The target is a winged helix-turn-helix domain-containing protein from Micrococcales.

Target sequence: MPNWEGFMIPTLRVLDDGIVRHWREFQPLVADAARLTETQKQEMLPSGSQVKYENRIGWAVSFLTNVGALSRPKRGHYTITDAGRQLISLFPGGVRERDIRRAPGWLRGVR

Starting binder: NLSPKEKLRALGEKLDGKMTPEQRAEFAKYQAEILKLDDFNIFTFLYYVDHTEDPKTIIDYMASFLQEKAESAQ

Predicted starting complex, target first:
């Protein structure tokens, strides 16, 4: 199973149609885009409280929103931005946090 | 407006009455580690846990976040 960074590009590709989607709606699609097996889709965090791939997609979504590659029009709902489409173009095989944090426009100011 | 570190502290205060002594000890341990990260990482953590109010789930997310950051640093 990919680490949290390995879910970044698959998430952007699933949302590339520009439709606003709730995270419960798109997480299974991201799992398929990342080619997870059925066994991997059922793996839990050590605590047993959360599905592991959903947790990792959550970190990817949070990070991508922070750098402006996704927007959140309302709680739990996301869509891709132009910056997100640019990431797909620049890193078609995958991207890491450090590759993104050094790009122009990557961090919004703290509020 | 609160800084990311101030928001993380506020989260601990908000959950204080909802945790068992064991959960409080775990939360405090993970909170201390997350506070060592830069503001960007703290904000990423806070943003993700915003969609849950359950202390056990938040503690599990703290543990997973720290594990993911440790593995990425290797």
């Amino acid at each position: 199973m990919p680490n949290w960074e390995g879910f970044m590009i698959p998430t952007l590709r699933v949302l590339d149609d520009g439709i606003v989607r709730h995270w419960r709606e798109f997480q299974p699609l991201v799992a398929d885009a990342a080619r997870l097996t059925e066994t991997q889709k059922q793996e839990m965090l050590p605590s047993g409280s959360q599905v592991k791939y959903e947790n990792r997609i959550g970190w990817a979504v949070s990070f991508l929103t922070n750098v402006g590659a996704l927007s959140r029009p309302k709680r739990g709902h996301y869509t891709i931005t132009d910056a997100g489409r640019q990431l797909i173009s620049l890193f078609p095989g995958g991207v890491r946090e450090r590759d993104i944090r050094r790009a122009p426009g990557w961090l919004r100011g703290v509020r | 407006n609160l800084s990311p570190k101030e928001k993380l502290r506020a989260l601990g205060e908000k959950l204080d009455g909802k945790m068992t002594p064991e959960q409080r000890a775990e939360f405090a341990k993970y909170q201390a580690e997350i506070l060592k990260l830069d503001d960007f990482n703290i904000f990423t953590f806070l943003y993700y846990v915003d969609h849950t109010e359950d202390p056990k789930t938040i503690i599990d997310y703290m543990a997973s976040f720290l594990q993911e950051k440790a593995e990425s640093a290797q």

The structures here are models, and every effect on binding is a computed judgment from how a structure prediction model scored the interface, not a measurement.

The first trial changes three helix 4 residues of the starting binder, D60→I/F65→S/E68→Q. The edit is predicted to be severely harmful, and the starting design stays the current lead. Before the edit, D60 hydrogen-bonds to the target's S47 and S49, F65 lies against W59, and E68 forms a salt bridge with R56 and a hydrogen bond to the backbone of W4. The model no longer places the variant reliably, so its new contacts can't be read. Losing a charge, an aromatic ring and a polar partner together may be too much, but the trial can't say which loss matters most.

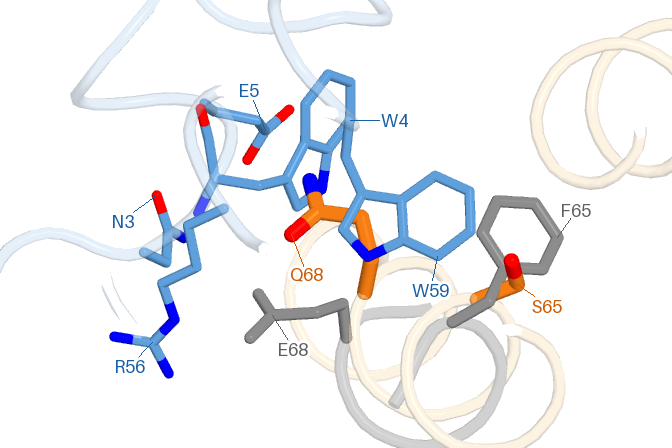
The variant with E68→Q and F65→S laid onto the earlier design's pose, near W4, R56 and W59 of the target; old side chains are gray, new ones orange and target residues blue. Only one of the repeated predictions is pictured each time, with dashes for its possible hydrogen bonds; only those that persist from model to model count as bonds in the text.

The next trial joins P4→V in helix 1 with K56→E and Y61→E in helix 4. The modelled interface deteriorates, and the edit is dropped. Residue 4 touches nothing on the target in either version, and K56 has only marginal contact with S47 and S49. Y61 has more to lose: it hydrogen-bonds to Q50 and packs against Q50 and W59, whereas E61 keeps only the Q50 packing. D60 picks up a hydrogen bond to Q50. A plausible reason for the decline is that a charged side chain replaces an aromatic one beside W59.

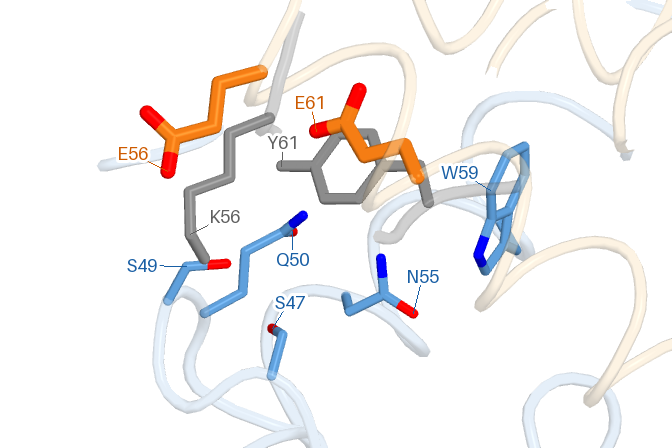
Y61→E and K56→E, with S47, S49, Q50 and W59 of the target.

The third trial makes four changes in and just after helix 3: N41→K/F43→Q/H51→E/E53→D. The modelled interface improves, and all four are carried forward as the current lead. K41 now forms a salt bridge with the target's E97, although it also sits near the like-charged R101. Q43 still packs against N66, as F43 did. E51 replaces a histidine that only grazed R75: it forms a salt bridge with R72, packs against R75, and hydrogen-bonds to Y78 and the backbone of G76. D53, in the loop, gains a salt bridge with R75. Y47 loses its contacts with R72. The likely theme is acidic side chains meeting target arginines, though the four edits aren't separated.

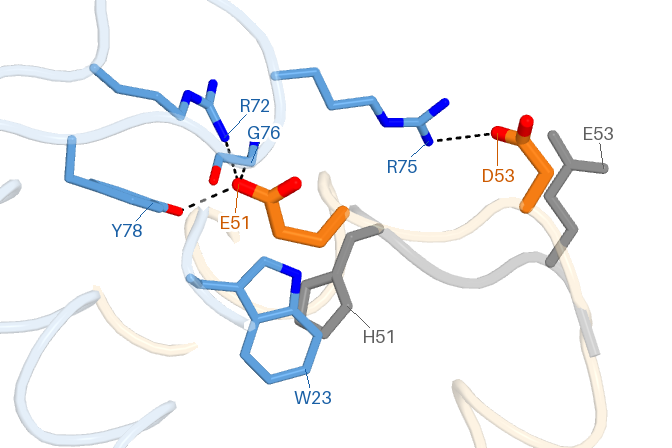
H51→E and E53→D, with R72, R75, G76 and Y78 of the target.

Now a single edit in helix 3, F40→I. It is predicted to be harmful, so F40 stays. The phenylalanine packs against F63, N66, V67 and R101 of the target; isoleucine keeps F63 and R101 but loses N66 and V67. The backbone hydrogen bond from residue 40 to N66 survives. The smaller, non-aromatic side chain probably fills this site less well.

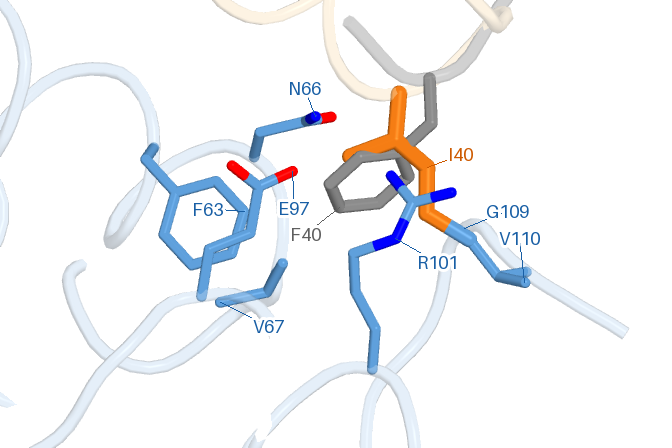
F40→I, with F63, N66, V67 and R101 of the target.

D50→S in helix 3 is tried with E68→A/K69→M in helix 4. This combination is predicted to destabilize the complex, and the current lead stands. S50 still hydrogen-bonds to R72 but gives up D50's salt bridge, while the residue's backbone bond to R75 remains. A68 loses the packing against W4 and R56 and the salt bridge with R56. M69 gains packing against W4, where K69 had no steady contact. Two lost charge pairs with arginines are a reasonable explanation, but their shares are unknown.

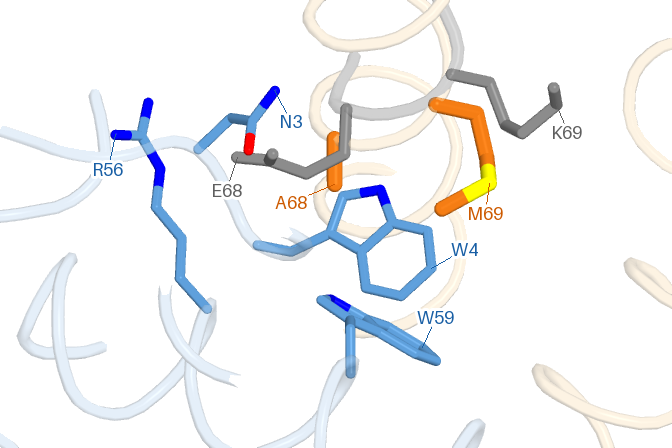
E68→A and K69→M, with W4, R56 and W59 of the target.

The following trial combines F45→D/D50→E in helix 3 with D53→E in the loop. The modelled interface deteriorates badly, and none of the edits is kept. F45 packs against the target's W59; D45 has only a marginal contact with S62. E50 preserves both the salt bridge with R72 and the backbone bond to R75, but E53 loses D53's salt bridge with R75. The whole pose shifts, bringing Y47 to W23 and Q27. Putting a charge in place of the ring that faces W59 may be the main problem, though this trial can't isolate it.

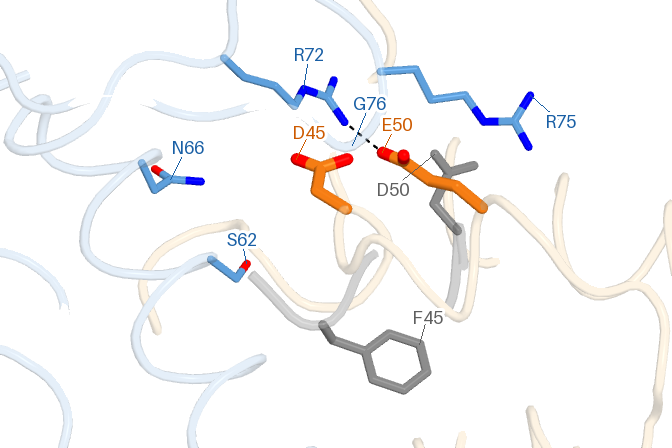
D50→E and F45→D, with the old binder laid onto the new pose, near S62, N66, R72 and R75 of the target.

Four positions change next: Y47→M/D50→V in helix 3 and D60→N/Y61→H in helix 4. The edit is predicted to be harmful and isn't carried forward. M47 still packs against T65 and N66 but loses S62. V50 can't replace D50's salt bridge with R72, and the backbone bond to R75 goes too. N60 loses a hydrogen bond to S49, and H61 has only slight contact where Y61 packs against W59. E51 gains a salt bridge with R75, which evidently doesn't compensate. Losing the charge at position 50 is one likely contributor among several.

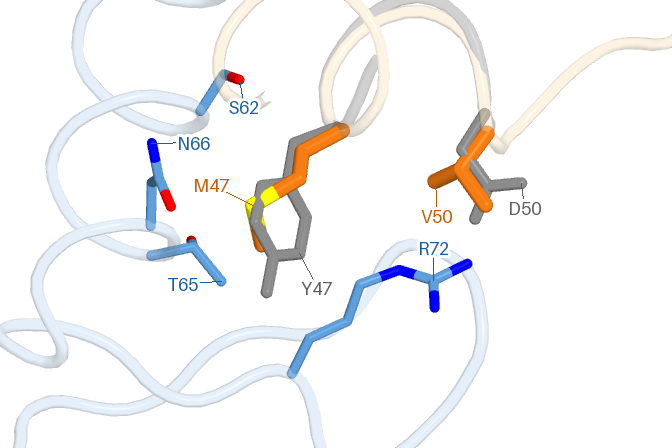
Y47→M and D50→V, with S62, T65, N66 and R72 of the target.

The next edit is N1→H/S3→T in the N-terminal loop plus Y47→I in helix 3. It is predicted to be helpful, and the three changes join the current lead. Residues 1 and 3 make no steady target contact before or after, so the visible difference lies at position 47. I47 keeps Y47's packing against S62, T65 and N66, and its backbone now hydrogen-bonds to R72. A compact, nonpolar side chain may suit this spot, but the trial doesn't test Y47→I alone. Elsewhere, E68 regains its hydrogen bond to the backbone of W4.

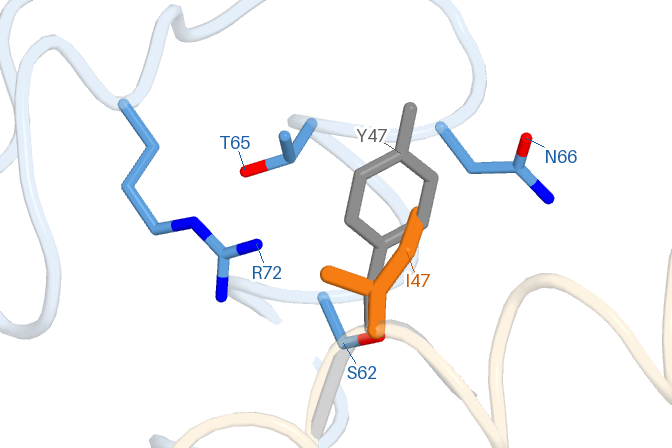
Y47→I, with S62, T65, N66 and R72 of the target.

Position 40 returns with F40→Y. The modelled interface deteriorates, and F40 is retained. This is hard to read from the contacts: Y40 keeps all of F40's packing and its backbone bond to N66, and adds a hydrogen bond to the backbone of the target's G109. The only listed loss is S64's packing against L45, in another part of the interface. The gained bond doesn't bring a better prediction, and the model offers no clear reason.

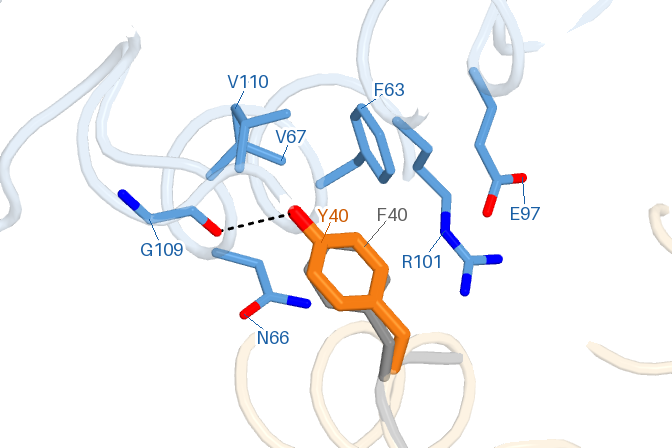
F40→Y, with F63, N66, R101 and G109 of the target.

The same small change, phenylalanine to tyrosine, is made at F45→Y. Here it is predicted to be strongly destabilizing, and F45 stays. Both rings pack against W59, so the main contact looks unchanged; the hydrogen bond from E68 to the backbone of W4 disappears. The added hydroxyl may be unwelcome beside W59, but the contacts alone don't account for so large an effect.

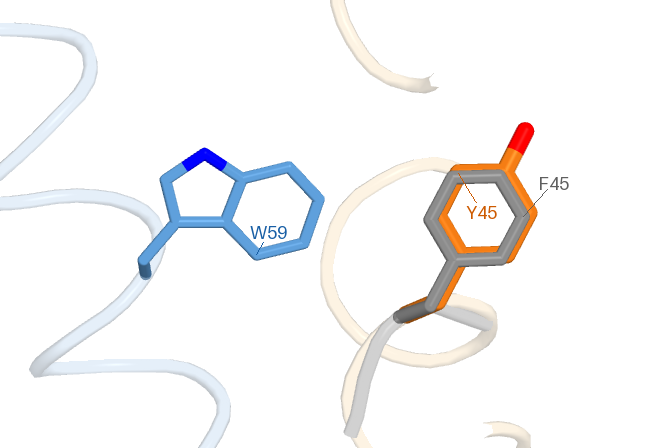
F45→Y, with W59 of the target.

E51→F puts an aromatic residue at a helix 3 position that has become acidic. The modelled interface becomes much worse, and E51 is kept. F51 loses the salt bridge with R72, the packing against R75, and the hydrogen bonds to Y78 and the backbone of G76. It gains only a backbone bond to R75. D53's salt bridge with R75 is lost as well. The simplest inference is that a neutral ring can't replace an acid near these arginines.

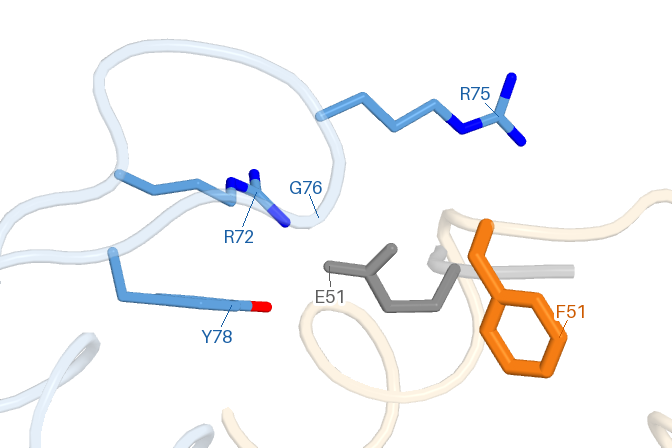
E51→F, with R72, R75, G76 and Y78 of the target.

Three helix 3 positions change together in K41→N/I47→F/E51→H, which restores the starting residues at 41 and 51. The combination is predicted to be harmful and is set aside. N41 loses the salt bridge with E97. F47 keeps I47's packing and adds R72, but the backbone bond to R72 goes. H51 retains the hydrogen bond to Y78 and packs against W23, yet loses the salt bridge with R72 and the contacts with R75 and G76. The missing charge pairs probably contribute; F47 can't be judged separately.

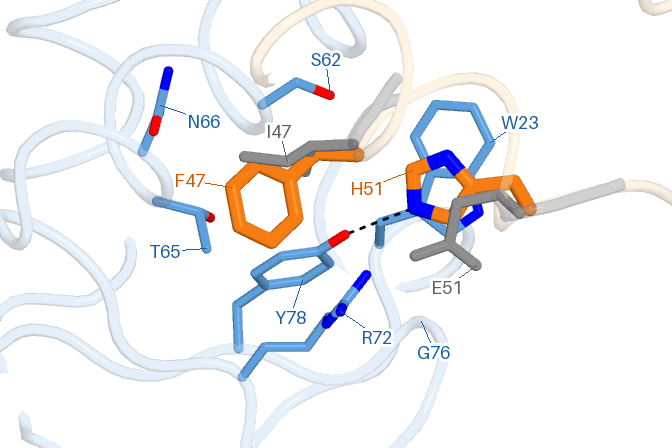
I47→F and E51→H, with S62, N66, R72 and Y78 of the target.

F65→A tests a helix 4 position by itself. It is predicted to be essentially neutral, and without a gain the current lead keeps F65. Although alanine is far smaller, A65 still touches W59. T44 gains packing against W59, and Y48 gains packing against S62 and a hydrogen bond to N55, while Y61 loses its packing against W59. These neighboring shifts may offset the lost bulk.

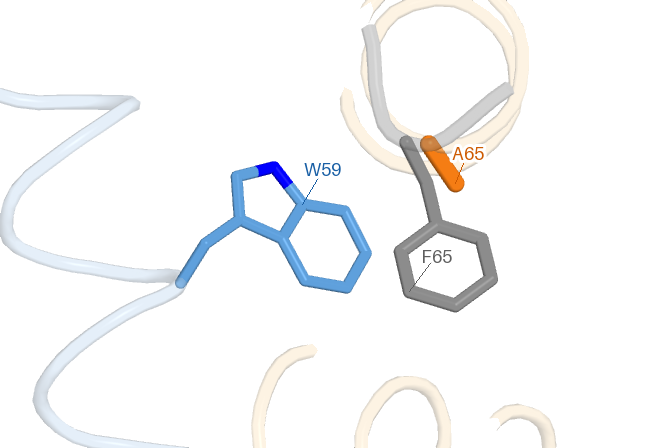
F65→A, with W59 of the target.

At position 40, F40→E replaces a ring with an acid. The edit is predicted to be about neutral, so the current lead again keeps F40. E40 loses all of the packing against F63, N66, V67 and R101, keeping only the backbone bond to N66, and I47 loses its backbone bond to R72. Its negative charge near R101 might offset some of this, but no salt bridge is modelled.

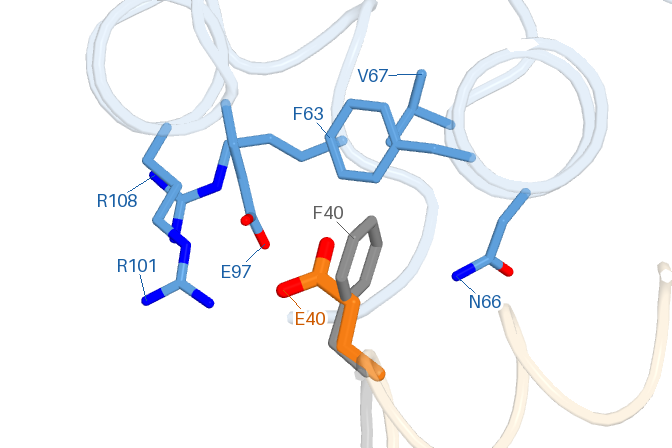
F40→E, with F63, N66, V67 and R101 of the target.

Y48→M is another single edit in helix 3. It is predicted to stabilize the complex, and M48 enters the current lead. Y48 hydrogen-bonds to Q50, and that bond is lost. M48 keeps the packing against G58 and W59 and the backbone bond to S62, while D50 gains packing against R72. A flexible, nonpolar side chain may suit the surface around W59 better than a polar-tipped ring.

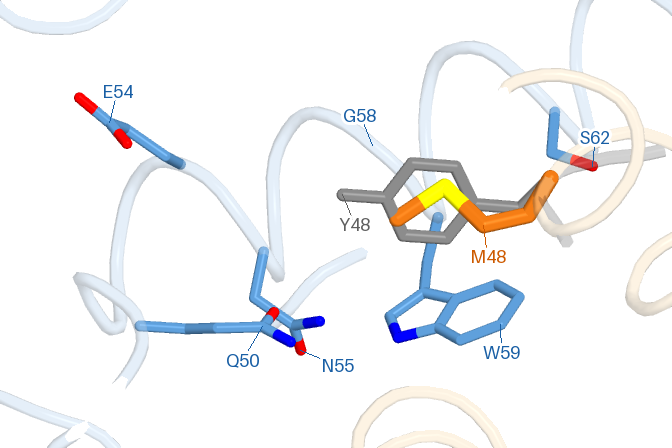
Y48→M, with Q50, G58, W59 and S62 of the target.

The next combination is F45→R/E51→N in helix 3 and Y61→E/S64→P in helix 4. The modelled interface deteriorates sharply, and all four are rejected. R45 still packs against W59. N51 keeps its hydrogen bonds to Y78 and the backbone of G76 but loses the salt bridge with R72 and its contacts with R75. E61 gives up the packing against Q50 and W59, and P64 loses hydrogen bonds to N55 and W59. With so many losses spread over two helices, no single one can be blamed.

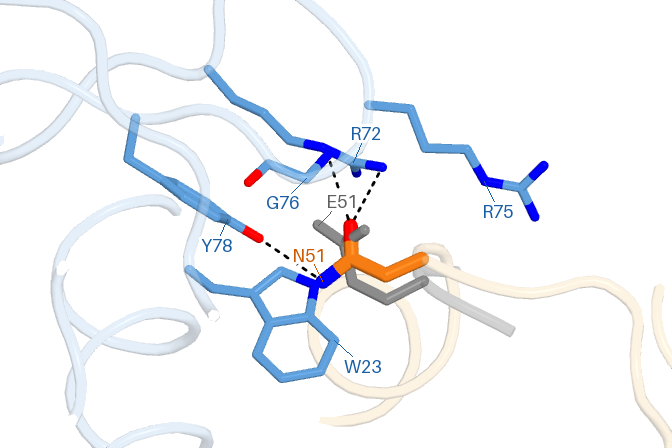
E51→N, with R72, R75, G76 and Y78 of the target.

M48→A shortens the new methionine. It is predicted to be harmful, so M48 remains. A48 still packs against W59 and keeps the backbone bond to S62, but it no longer reaches G58. Y61 also loses its packing against Q50, and E68 its bond to the backbone of W4. The side chain is probably too small to cover this surface.

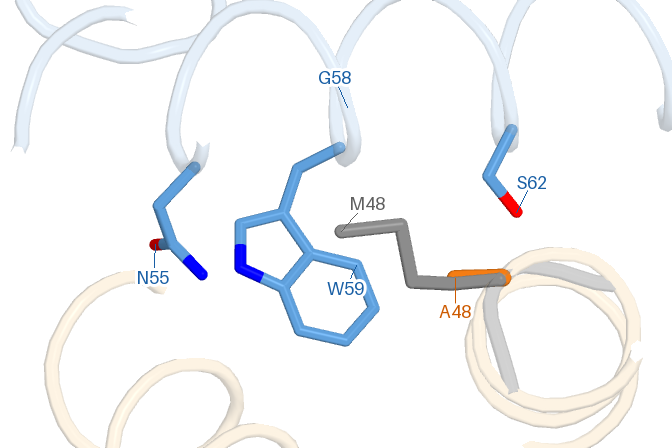
M48→A, with G58, W59 and S62 of the target.

E51→W tries the largest aromatic side chain at position 51. The modelled interface deteriorates, and E51 holds its place. Only the backbone bond to R75 remains; the salt bridge with R72, the packing against R75, and the hydrogen bonds to Y78 and the backbone of G76 all go. D53 loses its salt bridge with R75 too. As with F51, size and aromaticity don't seem to replace the negative charge.

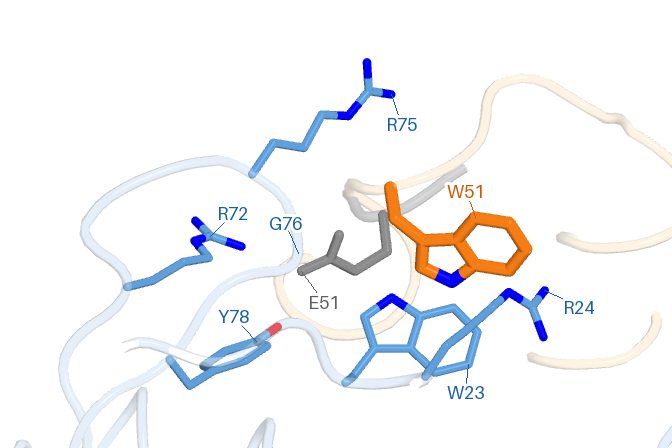
E51→W, with R72, R75, G76 and Y78 of the target.

F40→I/I47→Y/D50→E combines three helix 3 changes. It is predicted to destabilize the complex, and the current lead stands. I40 again loses N66 and V67, along with L107. Y47 loses the packing against T65 and the backbone bond to R72. E50 keeps its salt bridge with R72, but D53's with R75 is lost. Poorer filling at position 40 agrees with the earlier single edit, although the three effects can't be separated.

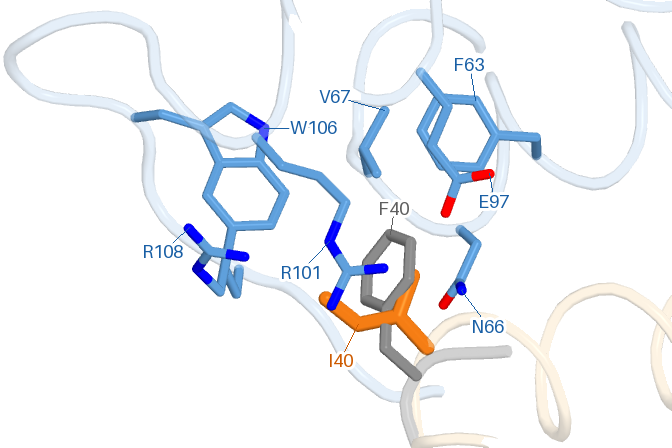
F40→I, with F63, N66, V67 and R101 of the target.

The overall best is the design that gained Y48→M, on top of the N41→K/F43→Q/H51→E/E53→D and N1→H/S3→T/Y47→I edits; it is predicted to be far better than the starting binder.

Final design: HLTPKEKLRALGEKLDGKMTPEQRAEFAKYQAEILKLDDFKIQTFLIMVDETDDPKTIIDYMASFLQEKAESAQ

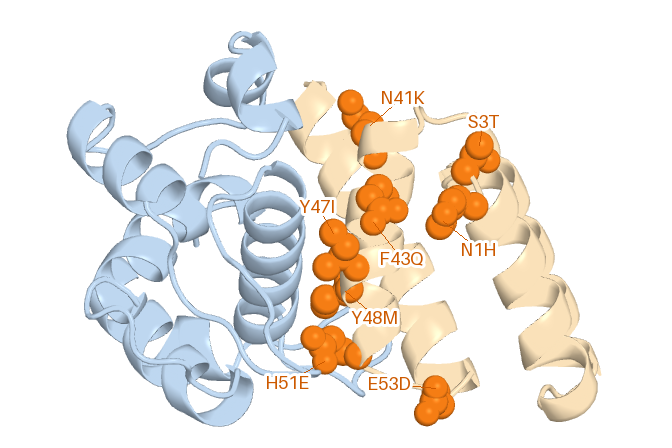
The whole final complex, with the target in pale blue, the binder in pale orange and the side chains that differ from the start as orange spheres.

The predictions favor a binder whose helix 3 carries most of the interface, with helix 4 supporting it. At position 45, facing the target's W59, they favor phenylalanine: even tyrosine is predicted to be strongly harmful, and the combinations with aspartate or arginine fare no better. Position 48, beside G58 and W59, favors methionine over tyrosine or alanine. Position 47 seems to suit isoleucine, though every test there came with other edits.

Near R72 and R75, the predictions favor acids. Glutamate at 51 has the clearest support, since phenylalanine and tryptophan each fail there alone. Aspartate at 50 and 53 fits the same pattern, but only combined edits test it. K41 facing E97, and E68 facing R56, are sensible charge pairs with similarly limited evidence.

Position 40 is less simple. Phenylalanine is predicted to beat isoleucine and tyrosine, yet glutamate is about as good, so packing alone doesn't explain it. Position 65 tolerates alanine. In helix 4, Y61 is best left in place, as its replacements appear only in combinations that do worse.

What to avoid, then, is trading acids for neutral or aromatic side chains beside the arginines, altering F45, and shrinking M48. An added hydrogen bond is no guarantee of a better prediction, as F40→Y shows.